# Reading a Nanobody Interface, Mutation by Mutation

Target, a putative MerR family transcription regulator (possibly one domain of it): MALPAQKQSAYLTPQELVQRWNGAVTTGTLANWRNQGKGPAYTKFGSRVRYKLESVEAYEAKNMIGANDNDER

Starting binder, a nanobody, with both chains numbered straight through from 1: QVQLVESGGGLVRTGGSLRLSCAASGSSSGILFAKWYRQAPGLQREWIATIFAFGLKEYASSVEGRFTGSRENEETVYLYLNNLEPEDTAVYYCEVLLLRTYKTYWGQGTQVTVSS

Computed backbone of the complex, before any changes:
Amino acid sequence: MALPAQKQSAYLTPQELVQRWNGAVTTGTLANWRNQGKGPAYTKFGSRVRYKLESVEAYEAKNMIGANDNDER
Amino acid sequence: QVQLVESGGGLVRTGGSLRLSCAASGSSSGILFAKWYRQAPGLQREWIATIFAFGLKEYASSVEGRFTGSRENEETVYLYLNNLEPEDTAVYYCEVLLLRTYKTYWGQGTQVTVSS
């Protein structure tokens, strides 16, 4: 990325994260994850939720490691 | 070009089990999220399972406790169908979000037929 301000201000709204993931999750799913302590790390400013781009990318990268899932009950 | 291949369907008796697989080829980044759907003749496509990151999974109430999703590796997910009943007869589809492209892809479907 050529623009100099990226490292400090790259945040996504829930709607922007849904768009990044091509609608594979909804804003409702993201809200449920936040309540459950799951999903990418986020910050709140009052009622406004923001996902730091670095946190989203870390989530994506971790999801690609450790091929097999155990069955969950 | 990314290709998504579903397999593992077939004819099985009531109470039987099948393992469906959904494999992405032509992509090096792998599956970020996977969803399973099914469609019986004349009915709407029904969501049945989602496999998220880190072992997190969700199921429709109609299949919870009988169906289990799992991730085999970055390219392949499974759906284990247990205690099958005739009403589970349908074409089963997977839809995956690939990290490399941030696009969703559908498979062609695999037929599951449950006889009494």
């Amino acid at each position: 990325m050529a623009l100099p301000a990226q490292k400090q201000s790259a945040y996504l709204t829930p709607q922007e994260l849904v768009q990044r993931w091509n609608g594979a999750v909804t804003t409702g799913t993201l809200a449920n994850w936040r309540n459950q302590g799951k999903g990418p790390a986020y910050t709140k400013f009052g009622s406004r939720v923001r996902y730091k781009l670095e946190s989203v990318e870390a989530y994506e990268a971790k999801n690609m490691i450790g091929a097999n899932d155990n069955d969950e009950r | 070009q990314v290709q998504l291949v579903e397999s593992g369907g077939g004819l099985v008796r009531t109470g039987g089990s099948l393992r469906l697989s959904c494999a992405a080829s032509g992509s090096s980044s792998g599956i970020l999220f996977a969803k399973w759907y099914r469609q019986a003749p004349g009915l709407q496509r029904e969501w049945i399972a989602t496999i998220f990151a880190f072992g997190l999974k969700e199921y429709a109430s109609s299949v919870e406790g009988r169906f289990t999703g799992s991730r085999e590796n970055e390219e392949t997910v499974y759906l284990y169908l247990n205690n099958l009943e005739p009403e589970d007869t349908a074409v089963y589809y997977c839809e995956v979000l690939l990290l490399r492209t941030y696009k969703t892809y559908w498979g062609q479907g695999t037929q599951v037929t449950v006889s009494s």

Every structure and every outcome below is computed: a model scores predicted interfaces, and nothing has been measured in a laboratory.

## 1. F52N + A53E + L56F + L97I

What happens when three CDR2 positions and one in CDR3 change together?

Result: this mutant is predicted to bind far worse, so the starting design remains the running best. In that design, binder F52 packs against target V25 and W33, A53 against Y59 and N63, L56 against W33 and K38, and L97 against W21 and A24. The model gives no trustworthy pose for the mutant, so its new contacts are unknown. One plausible problem is A53E, which puts a bulky charge where a small side chain sat against Y59.

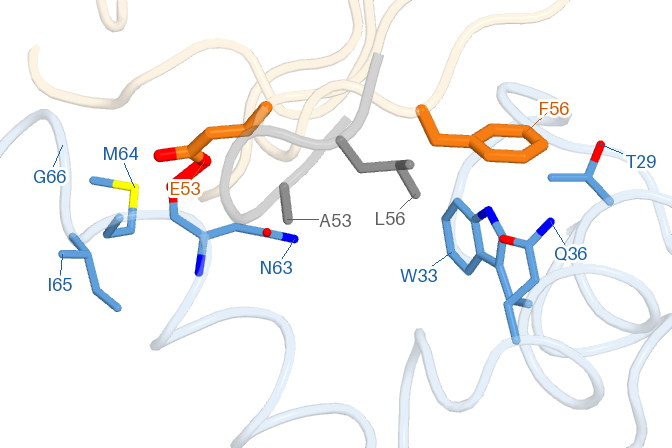
A53E and L56F on the binder, with the old side chains in gray, the new ones in orange and target residues including W33, N63 and M64 in blue. Only one of the repeated predictions is pictured each time, with dashes for its possible hydrogen bonds; some don't hold up in repeat predictions, and the text doesn't count them.

## 2. G30P + L32Y + Y102M + K103R

Can two CDR1 mutations and two in CDR3 improve the starting design?

Result: the mutant comes out far behind in the prediction, and the running best is unchanged. Binder Y102 stacks up contacts with target R20, W21 and E60, and hydrogen-bonds to R20 and E60. L32 packs on W21, E60 and N63, and its backbone hydrogen-bonds to N63. G30 and K103 touch the target only lightly. No reliable pose replaces these contacts. Y102M probably hurts, since methionine has neither the aromatic ring nor the hydroxyl of tyrosine.

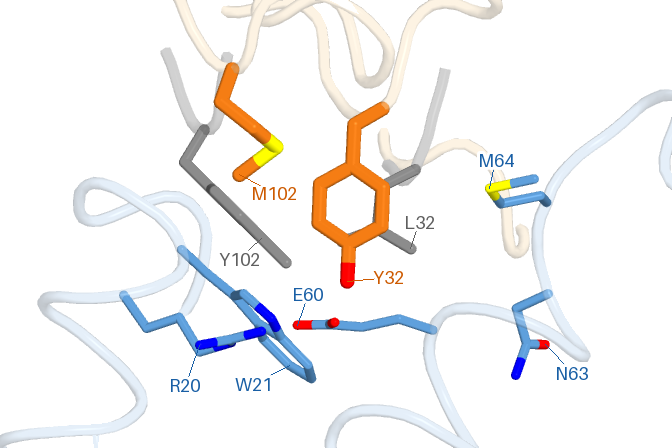
L32Y and Y102M on the binder, near target residues R20, W21, E60 and N63.

## 3. L32K + A53P + L56F

How does the interface take a lysine in CDR1 alongside two CDR2 mutations?

Result: the modelled interaction gets much weaker, and the starting design stays in place. L32 is a greasy contact for target W21 and E60; A53 and L56 pack on the Y59/N63 and W33/K38 pairs. The mutant's pose is too uncertain to read. L32K may be costly because it swaps a nonpolar side chain for a charged one beside W21, but the trial cannot separate it from its companions.

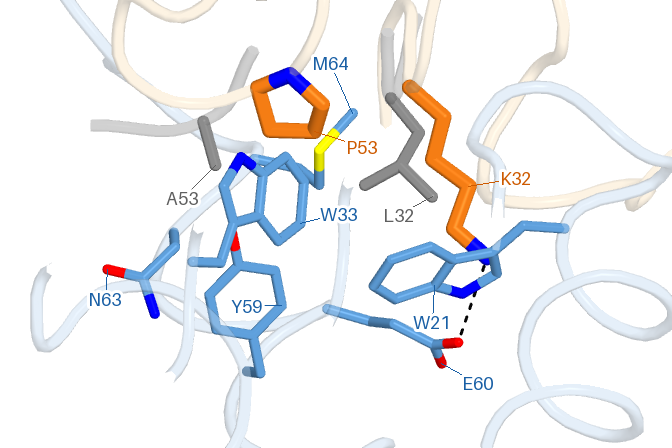
L32K and A53P on the binder, near target residues W21, Y59, E60 and N63.

## 4. F33Y + K35N + L99A

Do small adjustments in CDR1, plus a trimmed CDR3 side chain, help?

Result: far worse, according to the prediction, so nothing is carried forward. Binder F33 sits among target W21, V25, W33 and Y59. The K35 side chain hydrogen-bonds to the backbone of A24, and L99 packs on E60 and M64. The model cannot place the mutant with confidence. L99A plausibly contributes, because alanine offers much less surface for packing.

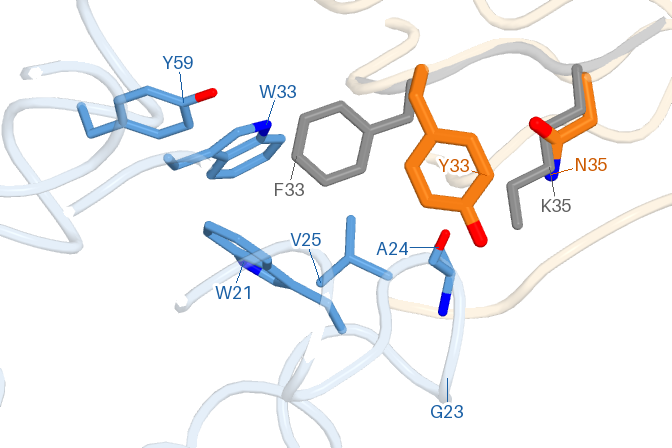
F33Y and K35N on the binder, laid onto the earlier design's pose, near target residues W21, A24, V25 and W33.

## 5. S29A + K35R + L99P

What if position 35 keeps its positive charge, while 29 and 99 also change?

Result: this mutant is also predicted to bind far worse, and the starting design is still the running best. K35 reaches the backbone of target A24, L99 packs on E60 and M64, and S29 only grazes M64. Again there is no dependable pose. K35R preserves charge but adds bulk, which may not suit this spot; L99P, which gives up leucine's flexible greasy side chain, could equally be responsible.

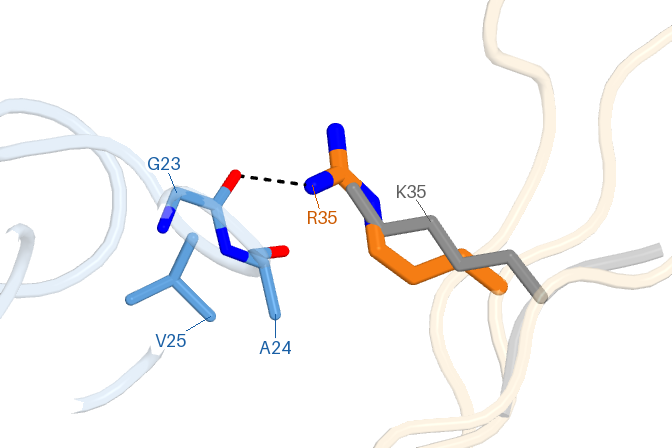
K35R on the binder, near target residues G23, A24 and V25.

## 6. G30R + A53P + R100K

Does a long, charged side chain at position 30 help, together with a proline in CDR2 and a lysine in CDR3?

Result: the mutant comes out ahead in the prediction and becomes the running best. G30 barely met the target, whereas R30 packs on M64. P53 keeps the contacts of A53 with Y59 and N63, and position 100 has no lasting target contact either way. F33 gains A24 but loses Y59. The new reach of R30 is a likely benefit, since glycine has no side chain to offer, though the three mutations are not tested apart.

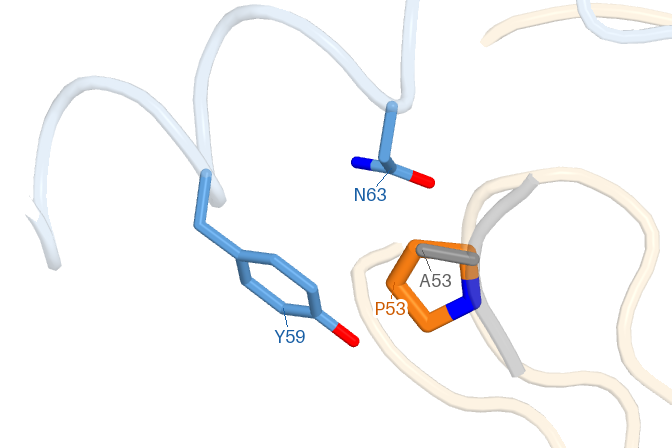
A53P on the binder, near target residues Y59 and N63.

## 7. I31V + P53Y + F54Q + Y102K

Can the new running best absorb changes in all three CDRs?

Result: no; the modelled interaction becomes far weaker, and the mutant from trial 6 stands. Binder P53 packs on target Y59 and N63, F54 on Y59, K62 and N63, and Y102 on R20, W21 and E60, with its hydrogen bonds to R20 and E60. I31 has only a light touch on N63. The mutant has no pose worth interpreting. Y102K likely costs something: it removes the ring and brings a positive charge close to positive R20.

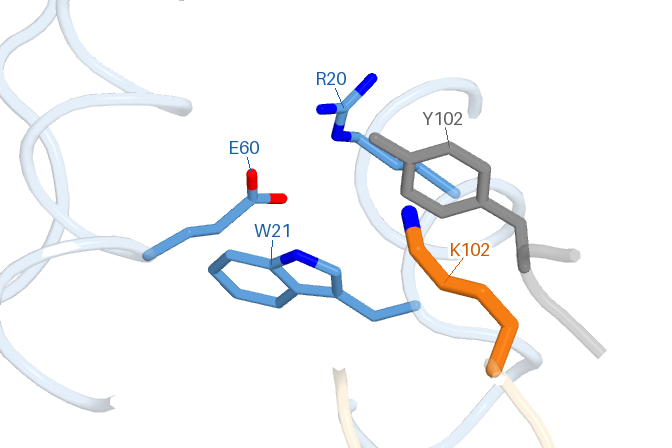
Y102K on the binder, near target residues R20, W21 and E60.

## 8. F52D + F54E + L56Y + K57V

What if two CDR2 phenylalanines become acids, with L56 and K57 changed as well?

Result: the mutant is predicted to bind better, and it is the new running best. F52 packed on target V25 and W33; D52 instead forms a salt bridge with K38. E54 keeps the contacts with Y59 and K62, adds a salt bridge to K62, and hydrogen-bonds to N63 through its backbone. Y56 still packs on K38, while V57 loses a faint contact with D69. The pose shifts: the R30 side chain now hydrogen-bonds to the backbones of E60 and K62, but L32 gives up W21 and P53 gives up N63. Acids facing two target lysines offer a sensible explanation.

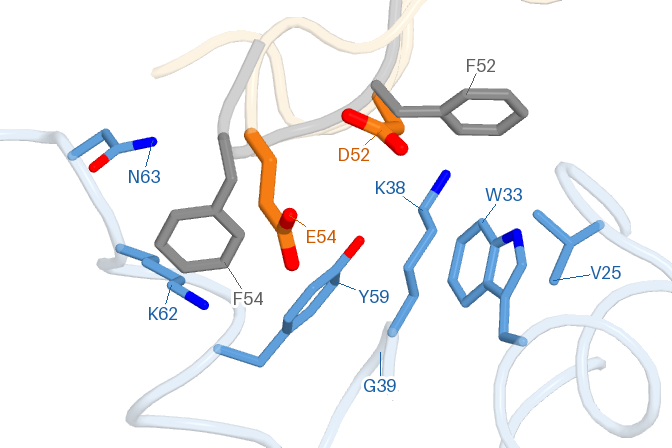
F52D and F54E on the binder, near target residues W33, K38, Y59 and K62.

## 9. R30H + L32H + Y56W + L99Y

Do rings at four positions across the CDRs serve better?

Result: the mutant falls far behind, leaving the running best as it was. Binder R30 packs on target M64 and hydrogen-bonds to the backbones of E60 and K62. L32 and L99 pack on E60, and Y56 on K38. The replacement pose is unreliable. R30H may be a weak point, as histidine is shorter and less firmly charged than arginine; the other three remain possible causes.

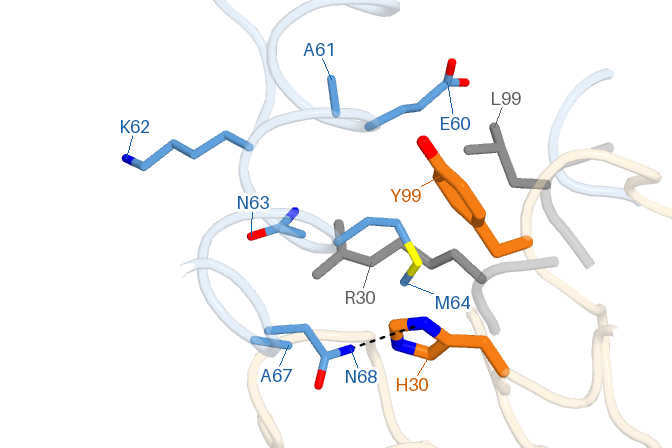
R30H and L99Y on the binder, near target residues E60, K62, N63 and M64.

## 10. D52E + P53E + L99Y

Does more negative charge in CDR2 help, with a tyrosine at position 99?

Result: it is predicted to bind far worse, so the trial 8 mutant is kept. D52 pairs with target K38, P53 packs on Y59, and L99 packs on E60. What the new side chains do cannot be told from an untrustworthy pose. P53E is a reasonable suspect: it replaces a compact nonpolar residue with an acid near the target's own acidic E60.

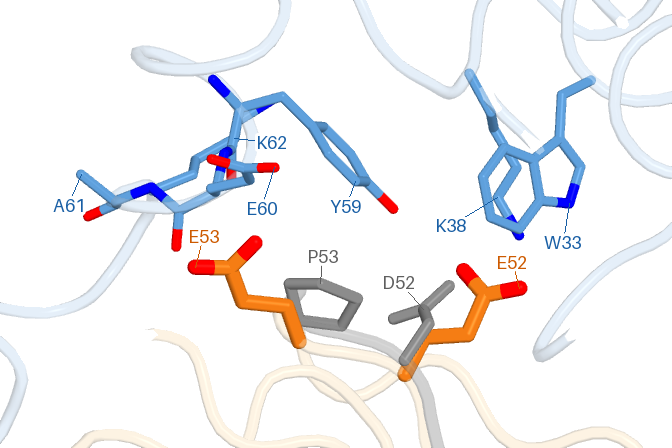
D52E and P53E on the binder, laid onto the earlier design's pose, near target residues W33, K38, Y59 and E60.

## 11. F33N + K35M + Y56G + L99N

How much do these four side chains matter, two in CDR1 and one in each other loop?

Result: the modelled interaction weakens greatly, and the running best holds. F33 fills a contact with target W21, A24, V25 and W33. K35 packs on A24 and hydrogen-bonds to its backbone, Y56 packs on K38, and L99 on E60. The mutant yields no convincing pose. F33N probably matters, because it puts a small polar group where an aromatic ring met mostly nonpolar neighbors.

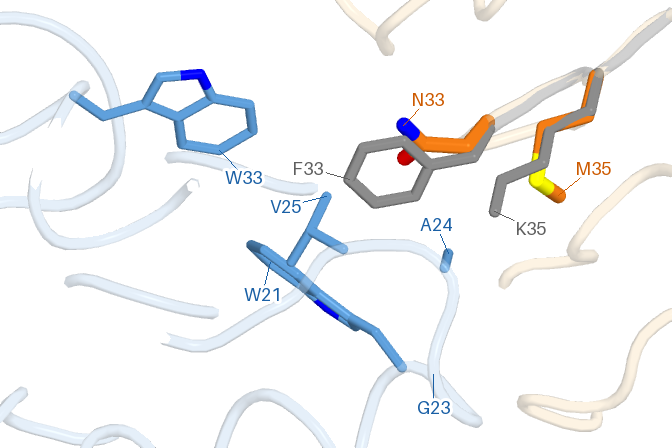
F33N and K35M on the binder, laid onto the earlier design's pose, near target residues W21, A24, V25 and W33.

## 12. D52G + L97F + Y102P + T104I

Can a larger ring at position 97 pay its way when D52, Y102 and T104 also change?

Result: the mutant comes out far behind, and the running best does not move. F97 does gain, touching target R20, W21 and N22 where L97 met only W21. But G52 loses the salt bridge to K38, P102 loses every contact Y102 had with R20, W21 and E60, and I104 loses the hydrogen bond to N22. The pose shifts too, and R30 drops its hydrogen bonds to the backbones of E60 and K62. The lost polar contacts plausibly outweigh the added packing.

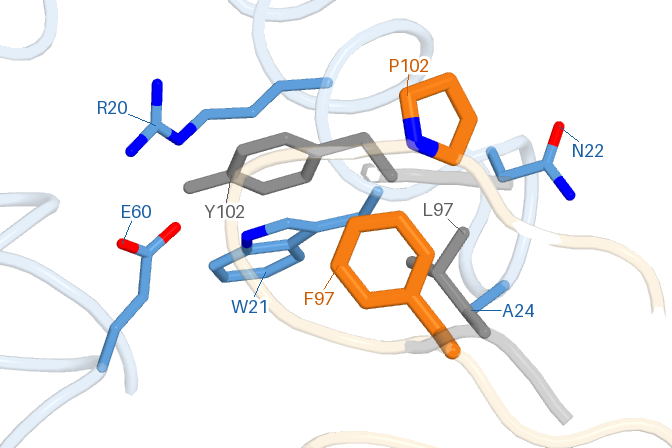
L97F and Y102P on the binder, near target residues R20, W21, N22 and E60.

## 13. E58D + L98I + L99Y + T104S

What do a shorter acid in CDR2 and three CDR3 mutations do?

Result: the mutant is predicted to bind better and becomes the running best. E58 had no steady contact; D58 hydrogen-bonds to target W33 and forms a salt bridge with K38. Y99 spreads from E60 to A61 and M64. S104 keeps the hydrogen bond to N22, and position 98 stays out of contact. Elsewhere, D52 hydrogen-bonds to Y59 and E74 to the backbone of I65, while R30 loses its bonds to the backbones of E60 and K62. The larger ring of Y99 and the new charge pairing of D58 both look helpful, but neither is isolated.

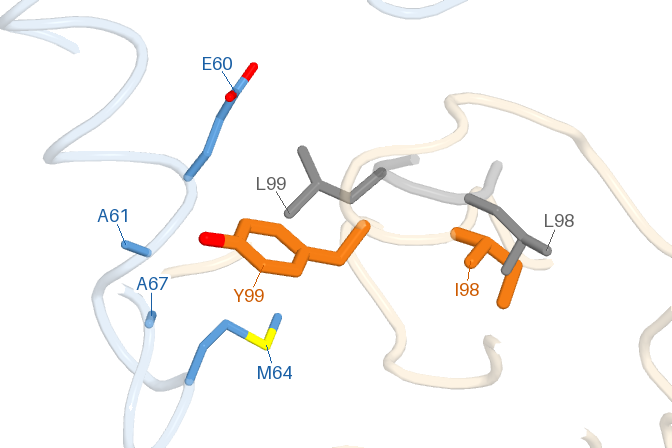
L98I and L99Y on the binder, near target residues E60, A61, M64 and A67.

## 14. F33P + E54Y + D58E + Y102R

Are the running best's CDR2 acids replaceable, with F33 and Y102 changed too?

Result: this mutant is predicted to bind far worse and is not carried forward. Binder F33 packs on target W21, A24, V25 and W33; E54 packs on Y59 and K62; D58 pairs with K38; and Y102 holds R20, W21 and E60. No pose can be trusted for the mutant. Y102R, like Y102K, places a positive charge near R20, a likely handicap.

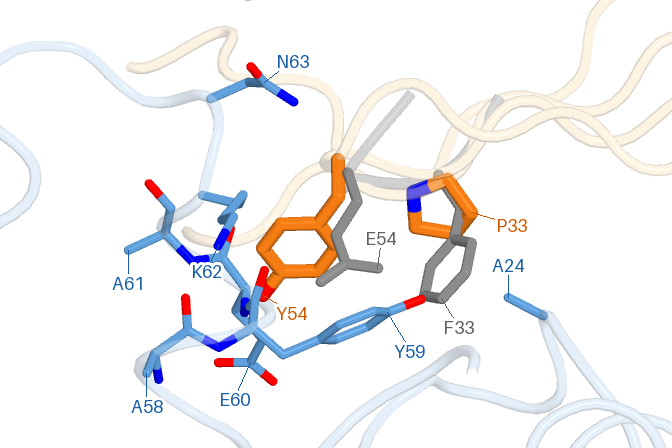
F33P and E54Y on the binder, laid onto the earlier design's pose, near target residues A24, Y59, K62 and N63.

## 15. R30I + Y56F + D58E + Y99T

Does the interface tolerate a longer acid at 58 alongside three other substitutions?

Result: the prediction puts it far behind, so the trial 13 mutant remains. F56 still packs on target K38, but E58 loses both W33 and K38, and only brushes T29. T99 has none of the contacts Y99 made with E60, A61 and M64, and I30 meets M64 only weakly. New backbone hydrogen bonds from I31 and P53 to N63 do not rescue it. Threonine's small side chain probably cannot replace the broad surface of tyrosine at 99.

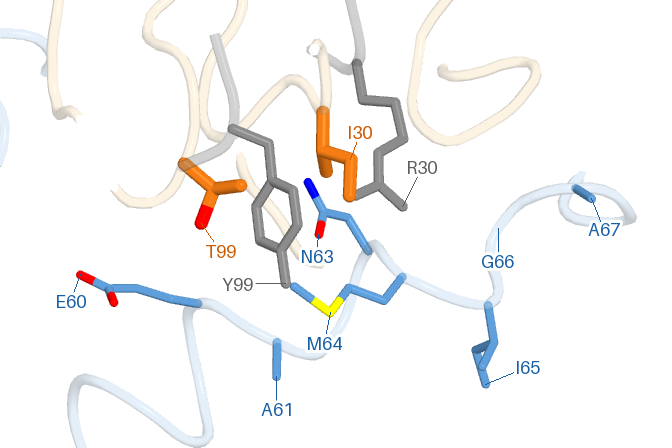
R30I and Y99T on the binder, near target residues E60, A61, N63 and M64.

## 16. D52L + E54D + G55L + Y102S

What if D52 turns greasy and E54 gets shorter, with G55 and Y102 altered?

Result: the modelled interaction is much weaker, and the running best survives. L52 still packs on target W33 but loses Y59 and the hydrogen bond to it. D54 keeps Y59 but loses K62 and the backbone hydrogen bond to N63. L55 finds no steady partner. S102 keeps only a side-chain hydrogen bond to the backbone of R20. The small serine likely leaves much of the tyrosine's contact unfilled.

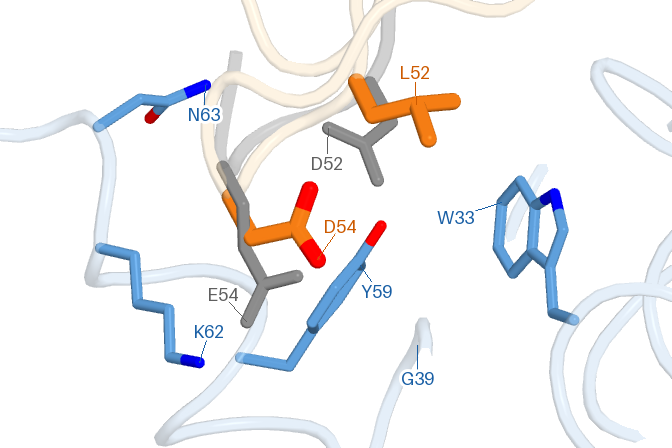
D52L and E54D on the binder, near target residues W33, Y59, K62 and N63.

## 17. R30K + D58E + Y99M + Y102I

Are similar charges, and greasy stand-ins for two tyrosines, good enough?

Result: the mutant is predicted to bind far worse, and the running best is retained. R30 packs on target M64, D58 engages W33 and K38, Y99 covers E60, A61 and M64, and Y102 holds R20, W21 and E60. The mutant's own contacts cannot be read with confidence. Y102I is a probable cost, since isoleucine cannot form the tyrosine's side-chain hydrogen bonds.

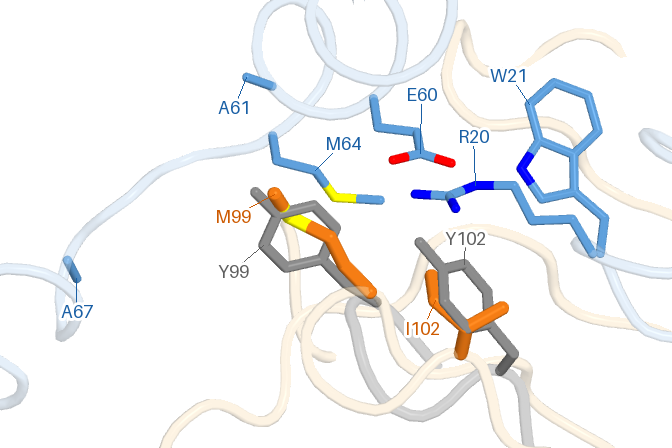
Y99M and Y102I on the binder, near target residues R20, W21, E60 and M64.

## 18. R30S + P53M + Y56N + L97E

Can position 97 carry an acid while 30, 53 and 56 change?

Result: it comes out far behind, and the running best stands. R30 packs on target M64, P53 on Y59 and E60, Y56 on K38, and L97 on W21; the backbone of P53 also hydrogen-bonds to N63. The model settles on no clear pose. L97E may well hurt by setting a charge against the largely nonpolar W21.

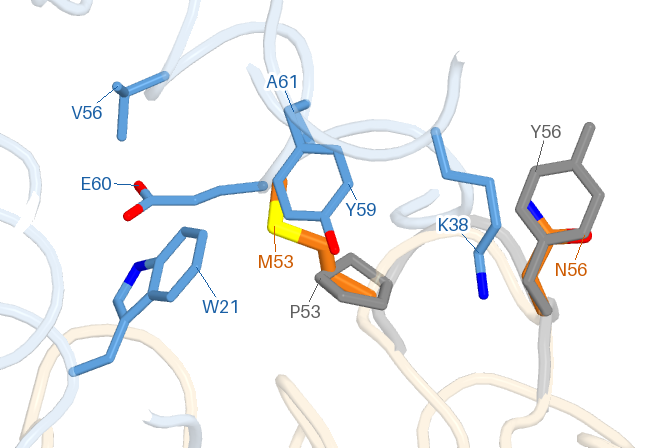
P53M and Y56N on the binder, laid onto the earlier design's pose, near target residues K38, Y59 and E60.

## 19. F33W + P53I + Y102N

Would a bigger ring at 33 help, with P53 and Y102 also replaced?

Result: the mutant is predicted to bind far worse, and the running best is unchanged. F33 packs on target W21, A24, V25 and W33, P53 on Y59 and E60, and Y102 on R20, W21 and E60. No firm pose shows where the new side chains go. Y102N again removes the aromatic ring; F33W may also be too large for its surroundings.

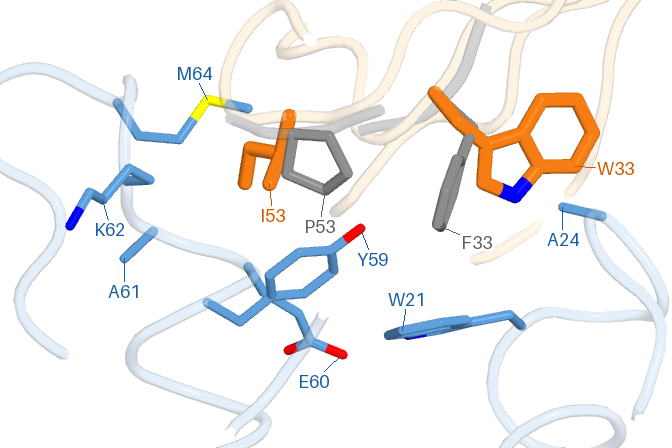
F33W and P53I on the binder, laid onto the earlier design's pose, near target residues W21, A24, Y59 and E60.

## The final design

The overall best is the mutant from trial 13, predicted to bind far better than the starting design: QVQLVESGGGLVRTGGSLRLSCAASGSSSRILFAKWYRQAPGLQREWIATIDPEGYVDYASSVEGRFTGSRENEETVYLYLNNLEPEDTAVYYCEVLIYKTYKSYWGQGTQVTVSS

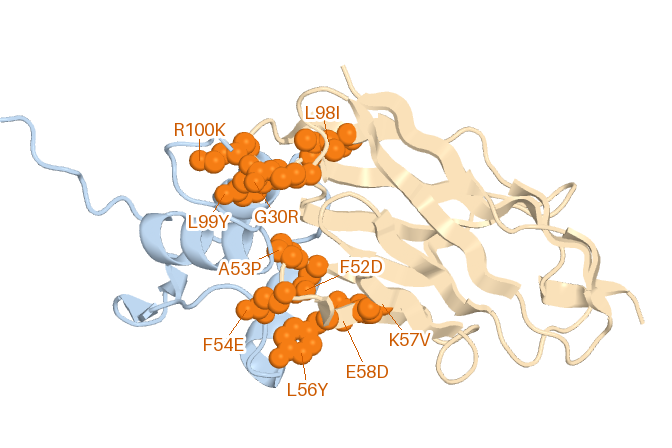
The whole final complex, with the target in pale blue, the binder in pale orange and the side chains that differ from the start as orange spheres.

## What this target wants from a binder

The predictions favor a binder that combines aromatic and greasy contacts with well-placed acids. Most losing mutants changed several positions at once, so these lessons are patterns rather than proofs.

Y102 is the steadiest lesson. Seven different replacements all appear in losing mutants, and the position seems to want both a ring and a polar group for target R20, W21 and E60. F33 calls for an aromatic side chain among W21, A24, V25 and W33; even tyrosine and tryptophan sit in losing mutants. K35, which reaches the backbone of A24, has no successful substitute, and L32 and L97 look best left greasy.

In CDR2, the predictions favor acids toward the target's lysines: E54 for K62 and D58 for K38, with D52 bonding to Y59 in the final design. Length appears to matter, as swaps between aspartate and glutamate at these positions occur in losing mutants, while E58D belongs to a winning one. Compact, nonpolar P53 suits Y59; bulkier or charged replacements do not prosper. Y56 packs on K38, a contact phenylalanine can keep.

At the M64 edge, a long R30 and a broad Y99 look useful. L99Y, however, loses in two mutants before it appears in a winning one, so its value may depend on its companions. What to avoid, on this evidence, is extra positive charge near R20, an acid at 53 or 97, and small side chains at 99 or 102.